Mutating a minibinder against a Sutterella DUF4261 protein

The target was a DUF4261 domain-containing protein from Sutterella, possibly a single domain of it.

Target sequence: MTDKAPSQLSEHSQSEVHASAFKPAEHPVTALALLRVPAWEPERLAAQLDLDWNIKAEPVPTDSREPWLFRVNGSLVVIGFEGHPVPGNAADEQAKNCPDWPDAQEMASTHLAYLALAVVAEEATLVENARTAMKILGSLTRQPNVSAINSAGRLFEPERFRSDVLTMQHSETAFPIFNIVFFGLWQREEGSPLSGYTLGLDRFACPDLEILESPDAPAVIRAQMIAAAMVQITRGAALKDGEVLTLSETLFKAELKASSAVPGAVTTHLTAIEKAPESEAPKKKKRF

Starting binder sequence: MTPEEFLERYRELVKRRYYDENGNPRRRPYSPYSSDSDDGRGGYYRYYSPDDSPEDRLLISLMDVLGDPDKALKVFDIILR

Here is the predicted structure of the unmutated complex.
């Protein structure tokens, strides 16, 4: 096989990566809020947004209040109410991946209704849109009937979700990345080194990230991907093909390549570059 | 566009997201440390949507989260006017 004849670039892969120029409205941030009972208080949310964030929600005039629509900071916020559980047992399936929340399956199995959130950038940047979405969800968790947040393929305890979001009140650079981007691990086969990947960086017009067959512990791999994601969010742009950067004290090369796990997708592959030898300083510092 | 046309477009796009042009299911990543994305309806569109226009991606996202073509179309029209 000759690599030069079939492609100058993988057309599908390169198009998806460089689709970072597509309109922000095509990448809404979505989430669900599970409700113990089929009731919620929209006016309470409006008041809470003002209290938590000094946000003055601007109503969108429509012929119906369902879904509820308002504008905030150049984004359109959509909140739909459904008086029945999330279809297809989806909440129950998400609850299986909550090792740090013993009550997750009870909260998922007993919810009676839910709110559906979409936050759509109009004039806002994608980063500002995501911040707005996290602020809306943070204030929404204060509704007494909210029993869980489903975001980033995960189910969150409302108080824990809110705690992570509230870090934004005290730092302009803080961002609750785990609340909006999924960070996963996988193995090619039992005994193989772990690989890491993300899902959801398209909300920032960035390719998802992959670290393939790393010798590092799971927490280290995840921290390296978080660091890379935060570099992109902070600069407002994807890592460049061939870029070298330090992630959690290790040098990496970023390369835009076809995804190893998903045919047709392009991701940013992060490959560790061999470090220079270190002094007698502690070599196992990842736990700090 | 009518709500029925909106729903039919959604069904066509979802079919492409989960199935290739030969009708075979598209492969997904597997990991004991991960779950499928958002709610199983929206989490795969990135991997199967090189042909989706920006408007089609918005359509999919609104349908996936709102679950009702009347509601989703109403929002879609407001955004795109």
């Amino acid at each position: 096989m000759t690599d030069k004849a079939p492609s100058q670039l993988s057309e599908h892969s390169q198009s998806e990566v460089h689709a970072s120029a597509f309109k922000p409205a095509e990448h809404p941030v979505t989430a669900l809020a599970l409700l113990r009972v089929p009731a919620w208080e929209p006016e309470r949310l409006a008041a809470q947004l003002d209290l938590d964030w000094n946000i003055k929600a601007e109503p969108v005039p429509t012929d119906s209040r369902e879904p509820w629509l308002f504008r905030v900071n150049g984004s359109l916020v959509v909140i739909g109410f459904e008086g029945h559980p999330v279809p297809g047992n989806a909440a129950d399936e998400q609850a299986k991946n909550c090792p740090d929340w013993p009550d997750a399956q009870e909260m998922a199995s007993t919810h009676l209704a839910y709110l559906a959130l979409a936050v759509v950038a109009e004039e806002a940047t994608l980063v500002e849109n995501a911040r707005t979405a996290m602020k809306i969800l943070g204030s929404l968790t204060r509704q007494p009937n909210v029993s869980a947040i489903n975001s980033a393929g995960r189910l969150f305890e409302p108080e824990r979700f809110r705690s992570d979001v509230l870090t934004m009140q005290h730092s302009e650079t803080a961002f609750p990345i785990f609340n909006i981007v999924f960070f996963g691990l996988w193995q090619r086969e039992e005994g193989s080194p772990l690989s890491g990947y993300t899902l959801g960086l398209d909300r920032f017009a960035c390719p998802d990230l992959e670290i393939l067959e790393s010798p590092d512990a799971p927490a280290v791999i995840r921290a390296q991907m978080i660091a890379a994601a935060m570099v992109q969010i902070t600069r407002g742009a994807a890592l460049k093909d061939g870029e070298v950067l330090t992630l959690s004290e290790t040098l990496f090369k970023a390369e835009l390549k076809a995804s190893s796990a998903v045919p047709g997708a392009v991701t940013t592959h992060l490959t560790a570059i061999e470090k220079a030898p270190e002094s007698e300083a502690p070599k196992k510092k990842k736990r700090f | 566009m009518t709500p029925e046309e909106f729903l039919e477009r959604y069904r066509e796009l979802v079919k492409r997201r989960y199935y290739d042009e030969n009708g075979n299911p598209r492969r997904r990543p597997y990991s004991p440390y991960s779950s499928d994305s958002d709610d199983g309806r929206g989490g795969y569109y990135r991997y199967y949507s090189p042909d989706d226009s920006p408007e089609d991606r918005l359509l999919i996202s609104l349908m996936d989260v709102l679950g009702d073509p009347d509601k989703a179309l109403k929002v879609f029209d407001i955004i795109l006017r």

Every statement about binding here rests on an assessment of predicted interfaces, so structures and outcomes alike were computed rather than measured.

Trial 1 made the binder mutations Y47W, P50N and L58F. Loop residue Y47 had rested against target L199, V262 and A265, P50 had no stable contact, and L58 in helix 2 grazed target A25, E26 and P28. The combination was predicted to diminish binding sharply. No reliable complex emerged, perhaps because the larger aromatic side chains did not fit.

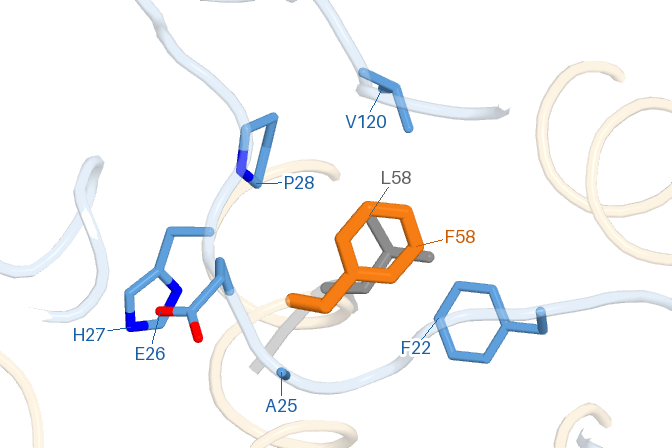
L58F beside target A25, E26 and P28, with the old side chain gray, the new one orange and target residues blue. These views use one predicted model apiece and draw its polar contacts as dashes; the text follows the consensus of the predictions, so the two can differ.

Trial 2 introduced S35Q, R46N and P54H. In the loop, S35 had brushed target Q94 and N97 and R46 had met target D202, while P54 in helix 2 lay against target E26. Predicted binding was essentially unchanged, so the starting design remained the parent sequence. The binder shifted, H54 added a hydrogen bond to target E26, and N46 left target D202, suggesting that gains and losses cancelled.

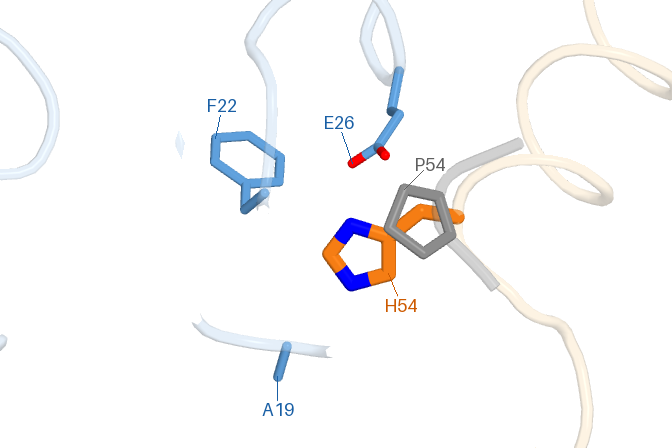
P54H near target A19, F22 and E26.

Trial 3 altered helix 3 with K71S, K74I and I79L. K71 had formed salt bridges with target E66 and E82 and a hydrogen bond to the target F81 backbone. K74 had paired with target D63, and I79 had contacted target L76 and V120. The variant badly underperformed in silico. It could not be placed confidently, plausibly because two positive charges facing an acidic patch were gone.

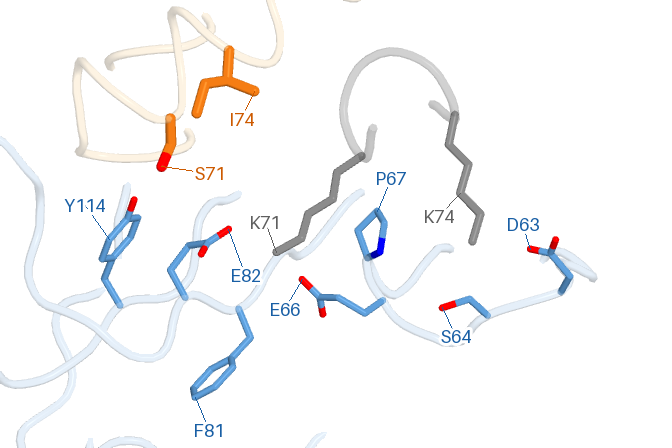
K71S and K74I laid onto the parent pose, near target D63, E66 and E82.

Trial 4 placed P54L, E55P and R57Q in helix 2. P54 had touched target E26, E55 had a salt bridge to target K23, and R57 skimmed target E26 and H27. These mutations were expected to reduce affinity. In a shifted pose, Q57 hydrogen-bonded to target H27, but the salt bridge vanished, a loss that may have outweighed the gain.

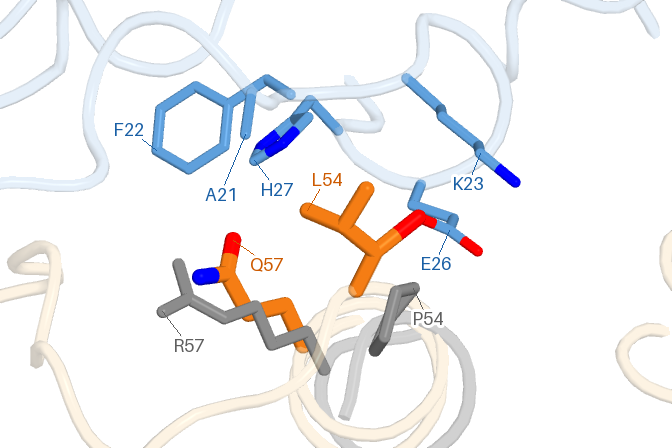
P54L and R57Q beside target K23, E26 and H27.

Trial 5 changed the loop through P29I, S31G and Y45R. P29 had leaned on target V262, S31 had hydrogen-bonded to the target L185 backbone, and Y45 had no consistent partner. The set was expected neither to help nor to hurt. The binder moved and the new residues made faint contacts at most, so the original ones seemed dispensable.

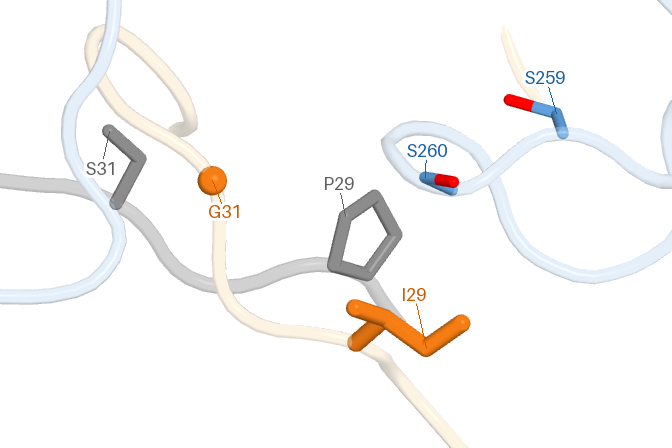
P29I and S31G near target S259 and S260, with the old binder laid onto the new pose.

Trial 6 combined P54L, R57K and R81N. P54 had sat against target E26, R57 had grazed target E26 and H27, and terminal R81 had no lasting contact. This design underperformed in silico, although K57 gained a salt bridge to target E26 as the pose shifted. P54L, shared with trial 4, was a possible culprit, but the contacts did not explain the decline.

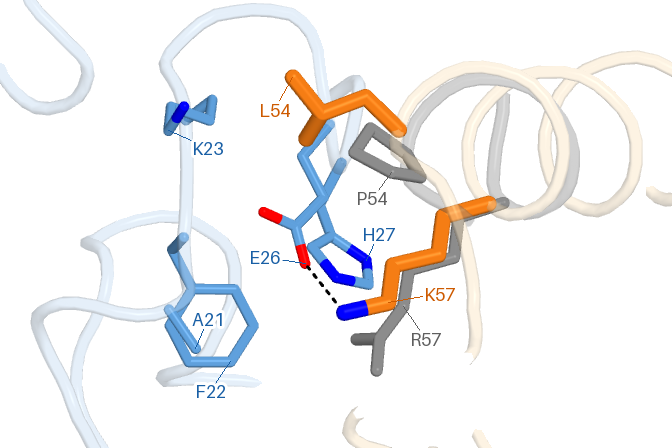
P54L and R57K near target K23, E26 and H27.

Trial 7 tested S37W, K74R and I79A. Loop residue S37 had no regular partner, K74 had engaged target T62 and D63, and I79 had covered target L76 and V120. Expected affinity stayed about level. R74 instead hydrogen-bonded to the target E66 backbone, and binder I78 moved onto target L76, possibly compensating for the small A79.

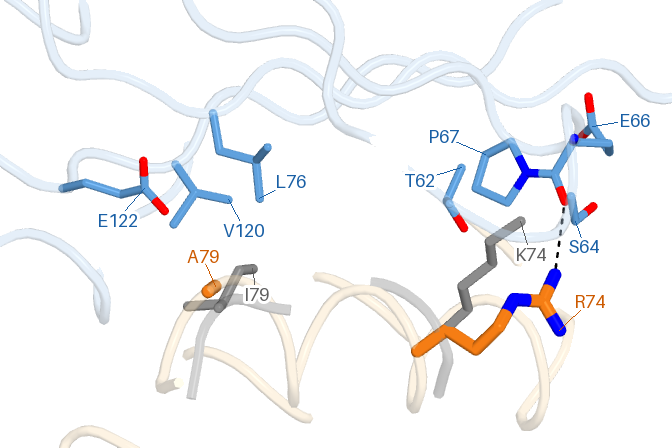
K74R and I79A with target T62, E66, L76 and V120.

Trial 8 joined the loop mutations R27L and P50G to K74R. R27 had lightly touched target S260, A261 and P263, P50 had no firm contact, and K74 had bridged to target D63. Together they were expected to hurt. R74 again traded that salt bridge for the target E66 backbone, but trial 7 had tolerated this, so the loop changes may have contributed, perhaps through glycine's flexibility.

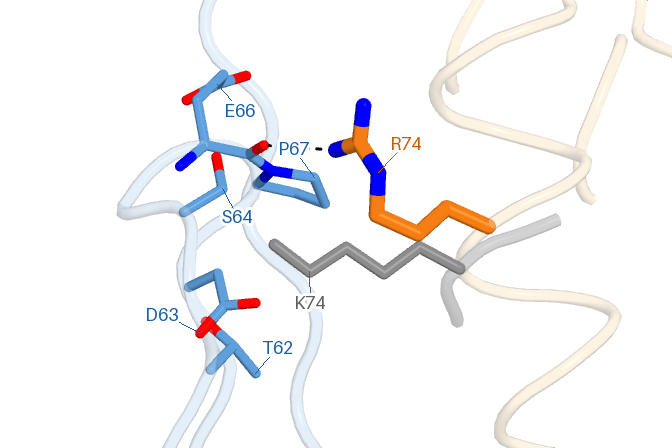
K74R among target T62, D63 and E66.

Trial 9 brought in Y33E, E55Q and K74D. Loop residue Y33 had brushed target F182 and L185, while E55 and K74 had salt bridges to target K23 and D63, respectively. A large reduction in affinity was predicted, with no dependable pose. Aspartate facing an acidic patch and glutamate beside hydrophobic residues were both plausible causes.

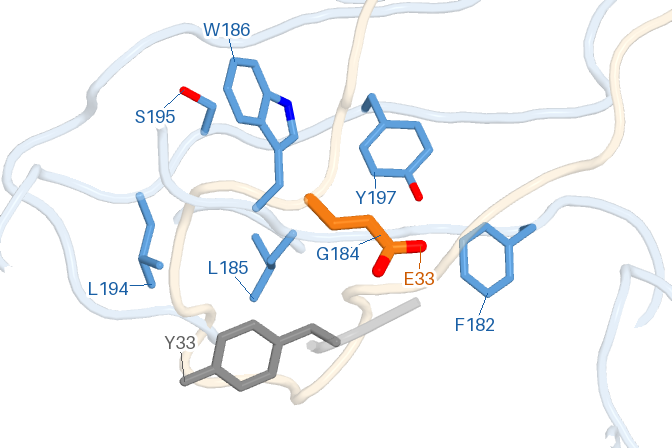
Y33E laid onto the parent pose, near target F182, L185 and W186.

Trial 10 made S35L, D38Q and L58Y. S35 had only skimmed target Q94 and N97, as L58 had target A25, E26 and P28, and loop residue D38 had no stable partner. The variant underperformed severely in silico, and its placement was uncertain. Together with trial 1, this hinted that position 58 had little room for an aromatic ring.

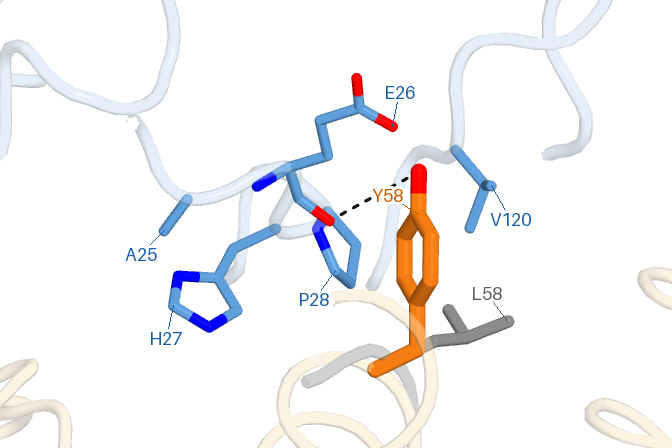
L58Y beside target A25, E26 and P28.

Trial 11 grouped Y45R, R57K and K71E. Y45 and R57 had made little contact, whereas K71 had linked target E66, E82 and F81. The changes were predicted to diminish binding greatly, and no trustworthy pose resulted. Y45R and R57K had appeared in milder outcomes, which pointed to repulsion between E71 and the two target glutamates.

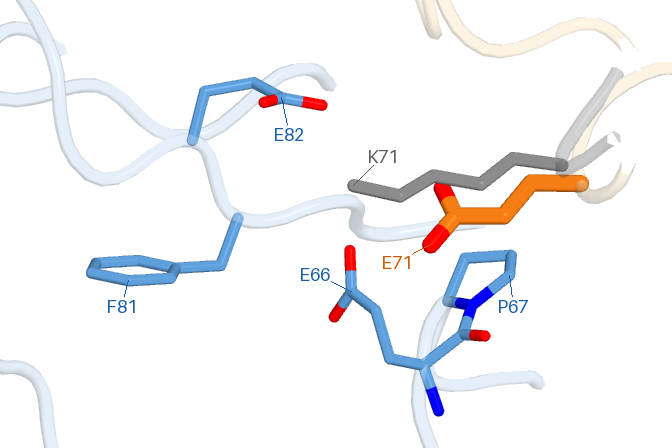
K71E laid onto the parent pose, with target E66, P67, F81 and E82.

Trial 12 introduced R27P and Y30P in the loop and R57L in helix 2. All three old residues had made glancing contacts: R27 with target S260, A261 and P263, Y30 with target W186, and R57 with target E26 and H27. The variant outperformed in silico and became the parent sequence. In its shifted pose, P27 met target P263 and L57 met target H27. P30 nestled against target W186, Y197 and A261, its backbone hydrogen-bonding to that tyrosine. The prolines may have stiffened the loop while presenting their rings to a largely nonpolar surface, though no mutation was tested alone.

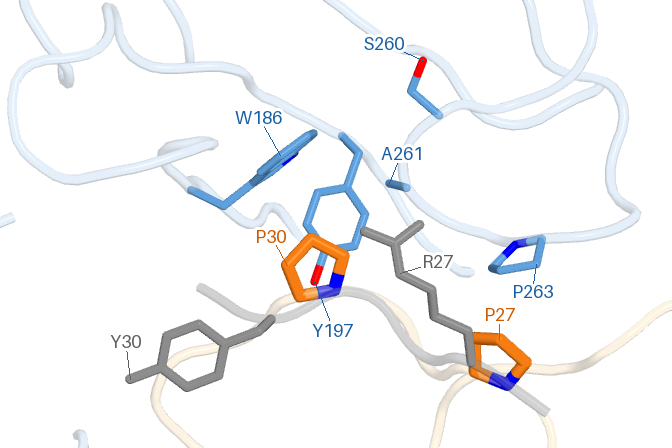
Y30P and R27P near target W186, Y197, A261 and P263.

Trial 13 applied E55D, L62V and K71E to the new parent sequence. In helix 2, E55 now lacked a steady partner and L62 grazed target A118, while K71 still bridged target E66 and E82. The mutations were expected to hurt badly. No convincing complex formed, again consistent with charge repulsion at position 71.

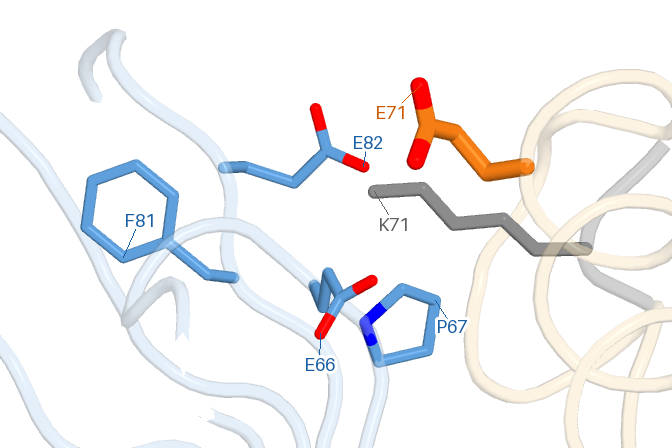
K71E beside target E66, F81 and E82.

Trial 14 tried P27F, P54H and, in helix 2, L66V. The old residues had rested on target P263, E26 and V78, respectively. Affinity was expected to fall steeply. The binder shifted, F27 moved to target V262, P30 lost target A261, and V66 scarcely reached target V78. Since trial 2 had tolerated P54H, the lost proline and shortened side chain were likelier causes.

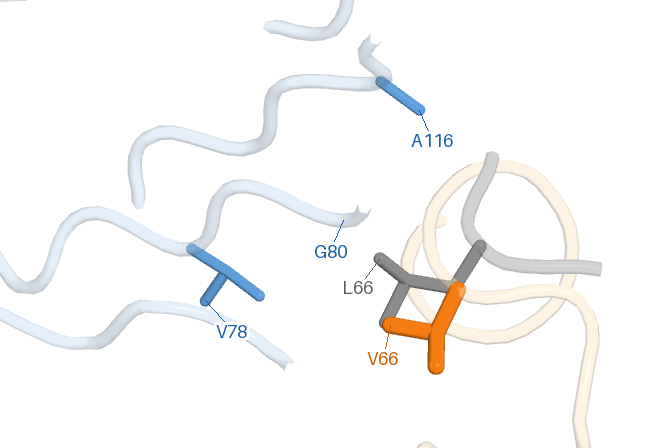
L66V near target V78, G80 and A116.

Trial 15 comprised Y33F, D52S and V75F. In the loop, Y33 had lain against target N97 and D52 had brushed target K23, while V75 in helix 3 contacted target V78. This design fell far short in silico and had no reliable pose. Phenylalanine may have crowded the helix contact, although loss of the tyrosine hydroxyl or the aspartate could also have mattered.

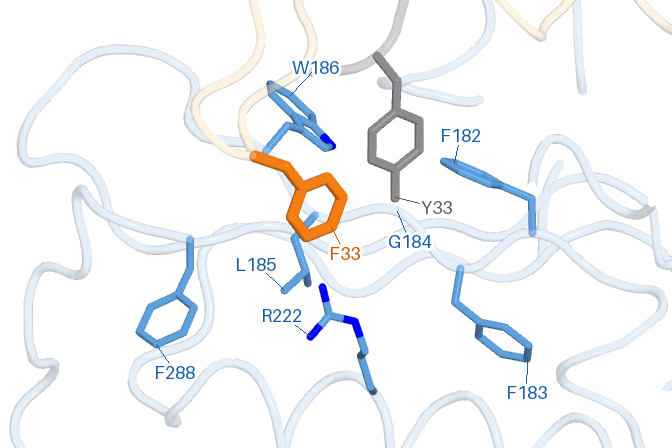
Y33F laid onto the parent pose, near target F182, L185 and W186.

Trial 16 made P27M, P30V and K74Y. P27 had touched target P263, P30 had engaged target W186, Y197 and A261, and K74 had met target T62. The set was predicted to diminish binding. M27 reached target V262 and Y74 added target P67, but V30 kept only a faint contact with target W186 and lost the backbone hydrogen bond. This supported the idea that the prolines helped position the loop.

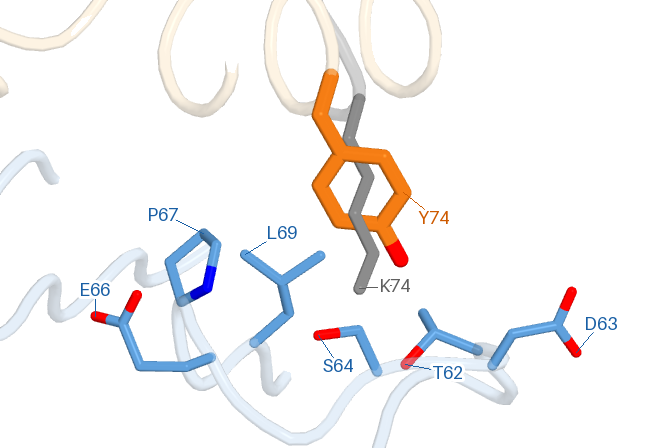
K74Y among target T62, D63 and P67.

Trial 17 changed the loop with S31N, P32I and G43P. S31 had grazed target Y197, P32 had grazed target L185, and G43 had no persistent contact. The mutations were predicted to boost binding and were kept. As the pose adjusted, N31 hydrogen-bonded to target N97, and I32 settled against target L185 and W186, forming a backbone-to-backbone hydrogen bond with the leucine. P43 covered target G153, F182 and L199, while binder Y44 lost its contacts there. Binder R28 also gained a salt bridge to target E93. Unlike proline, isoleucine has a backbone NH, which may have enabled the pairing, but the three contributions could not be separated.

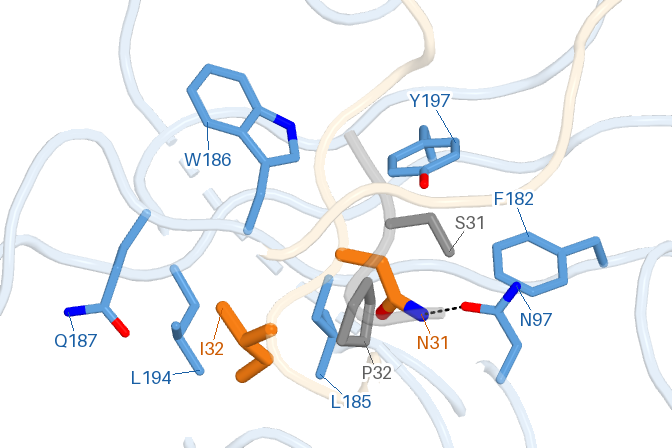
P32I and S31N near target N97, L185 and W186, with the old binder laid onto the new pose.

The best design in silico came from trial 17. It carried R27P, Y30P, S31N, P32I, G43P and R57L, outperformed the start in the predictions, and had a confidently modelled interface.

Final sequence: MTPEEFLERYRELVKRRYYDENGNPRPRPPNIYSSDSDDGRGPYYRYYSPDDSPEDLLLISLMDVLGDPDKALKVFDIILR

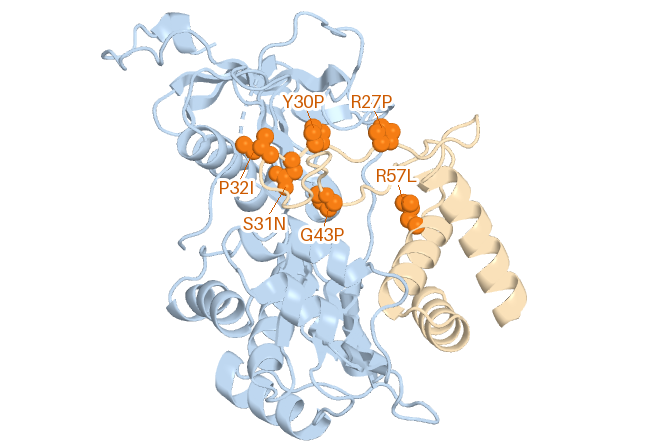
The final complex, with the target pale blue, the binder pale orange and side chains that differ from the start as orange spheres.

The predictions favored a binder loop with prolines at 27, 30 and 43 and isoleucine at 32, facing the nonpolar surface of target F182, L185, W186, Y197, L199 and P263. Polar binder residues R28, N31, S35 and D36 complemented target E93, K96 and N97. Along the helices, binder L58, V65, L66, V75 and I79 supplied aliphatic contacts, while K71 and K74 met the acidic patch of target E66, E82 and D63.

The predictions disfavored losing the positive charge at binder positions 71 or 74, placing aromatic rings at 58 or 75, shortening L66, and replacing P27 or P30. Because mutations always came in groups, each of these preferences remained an inference.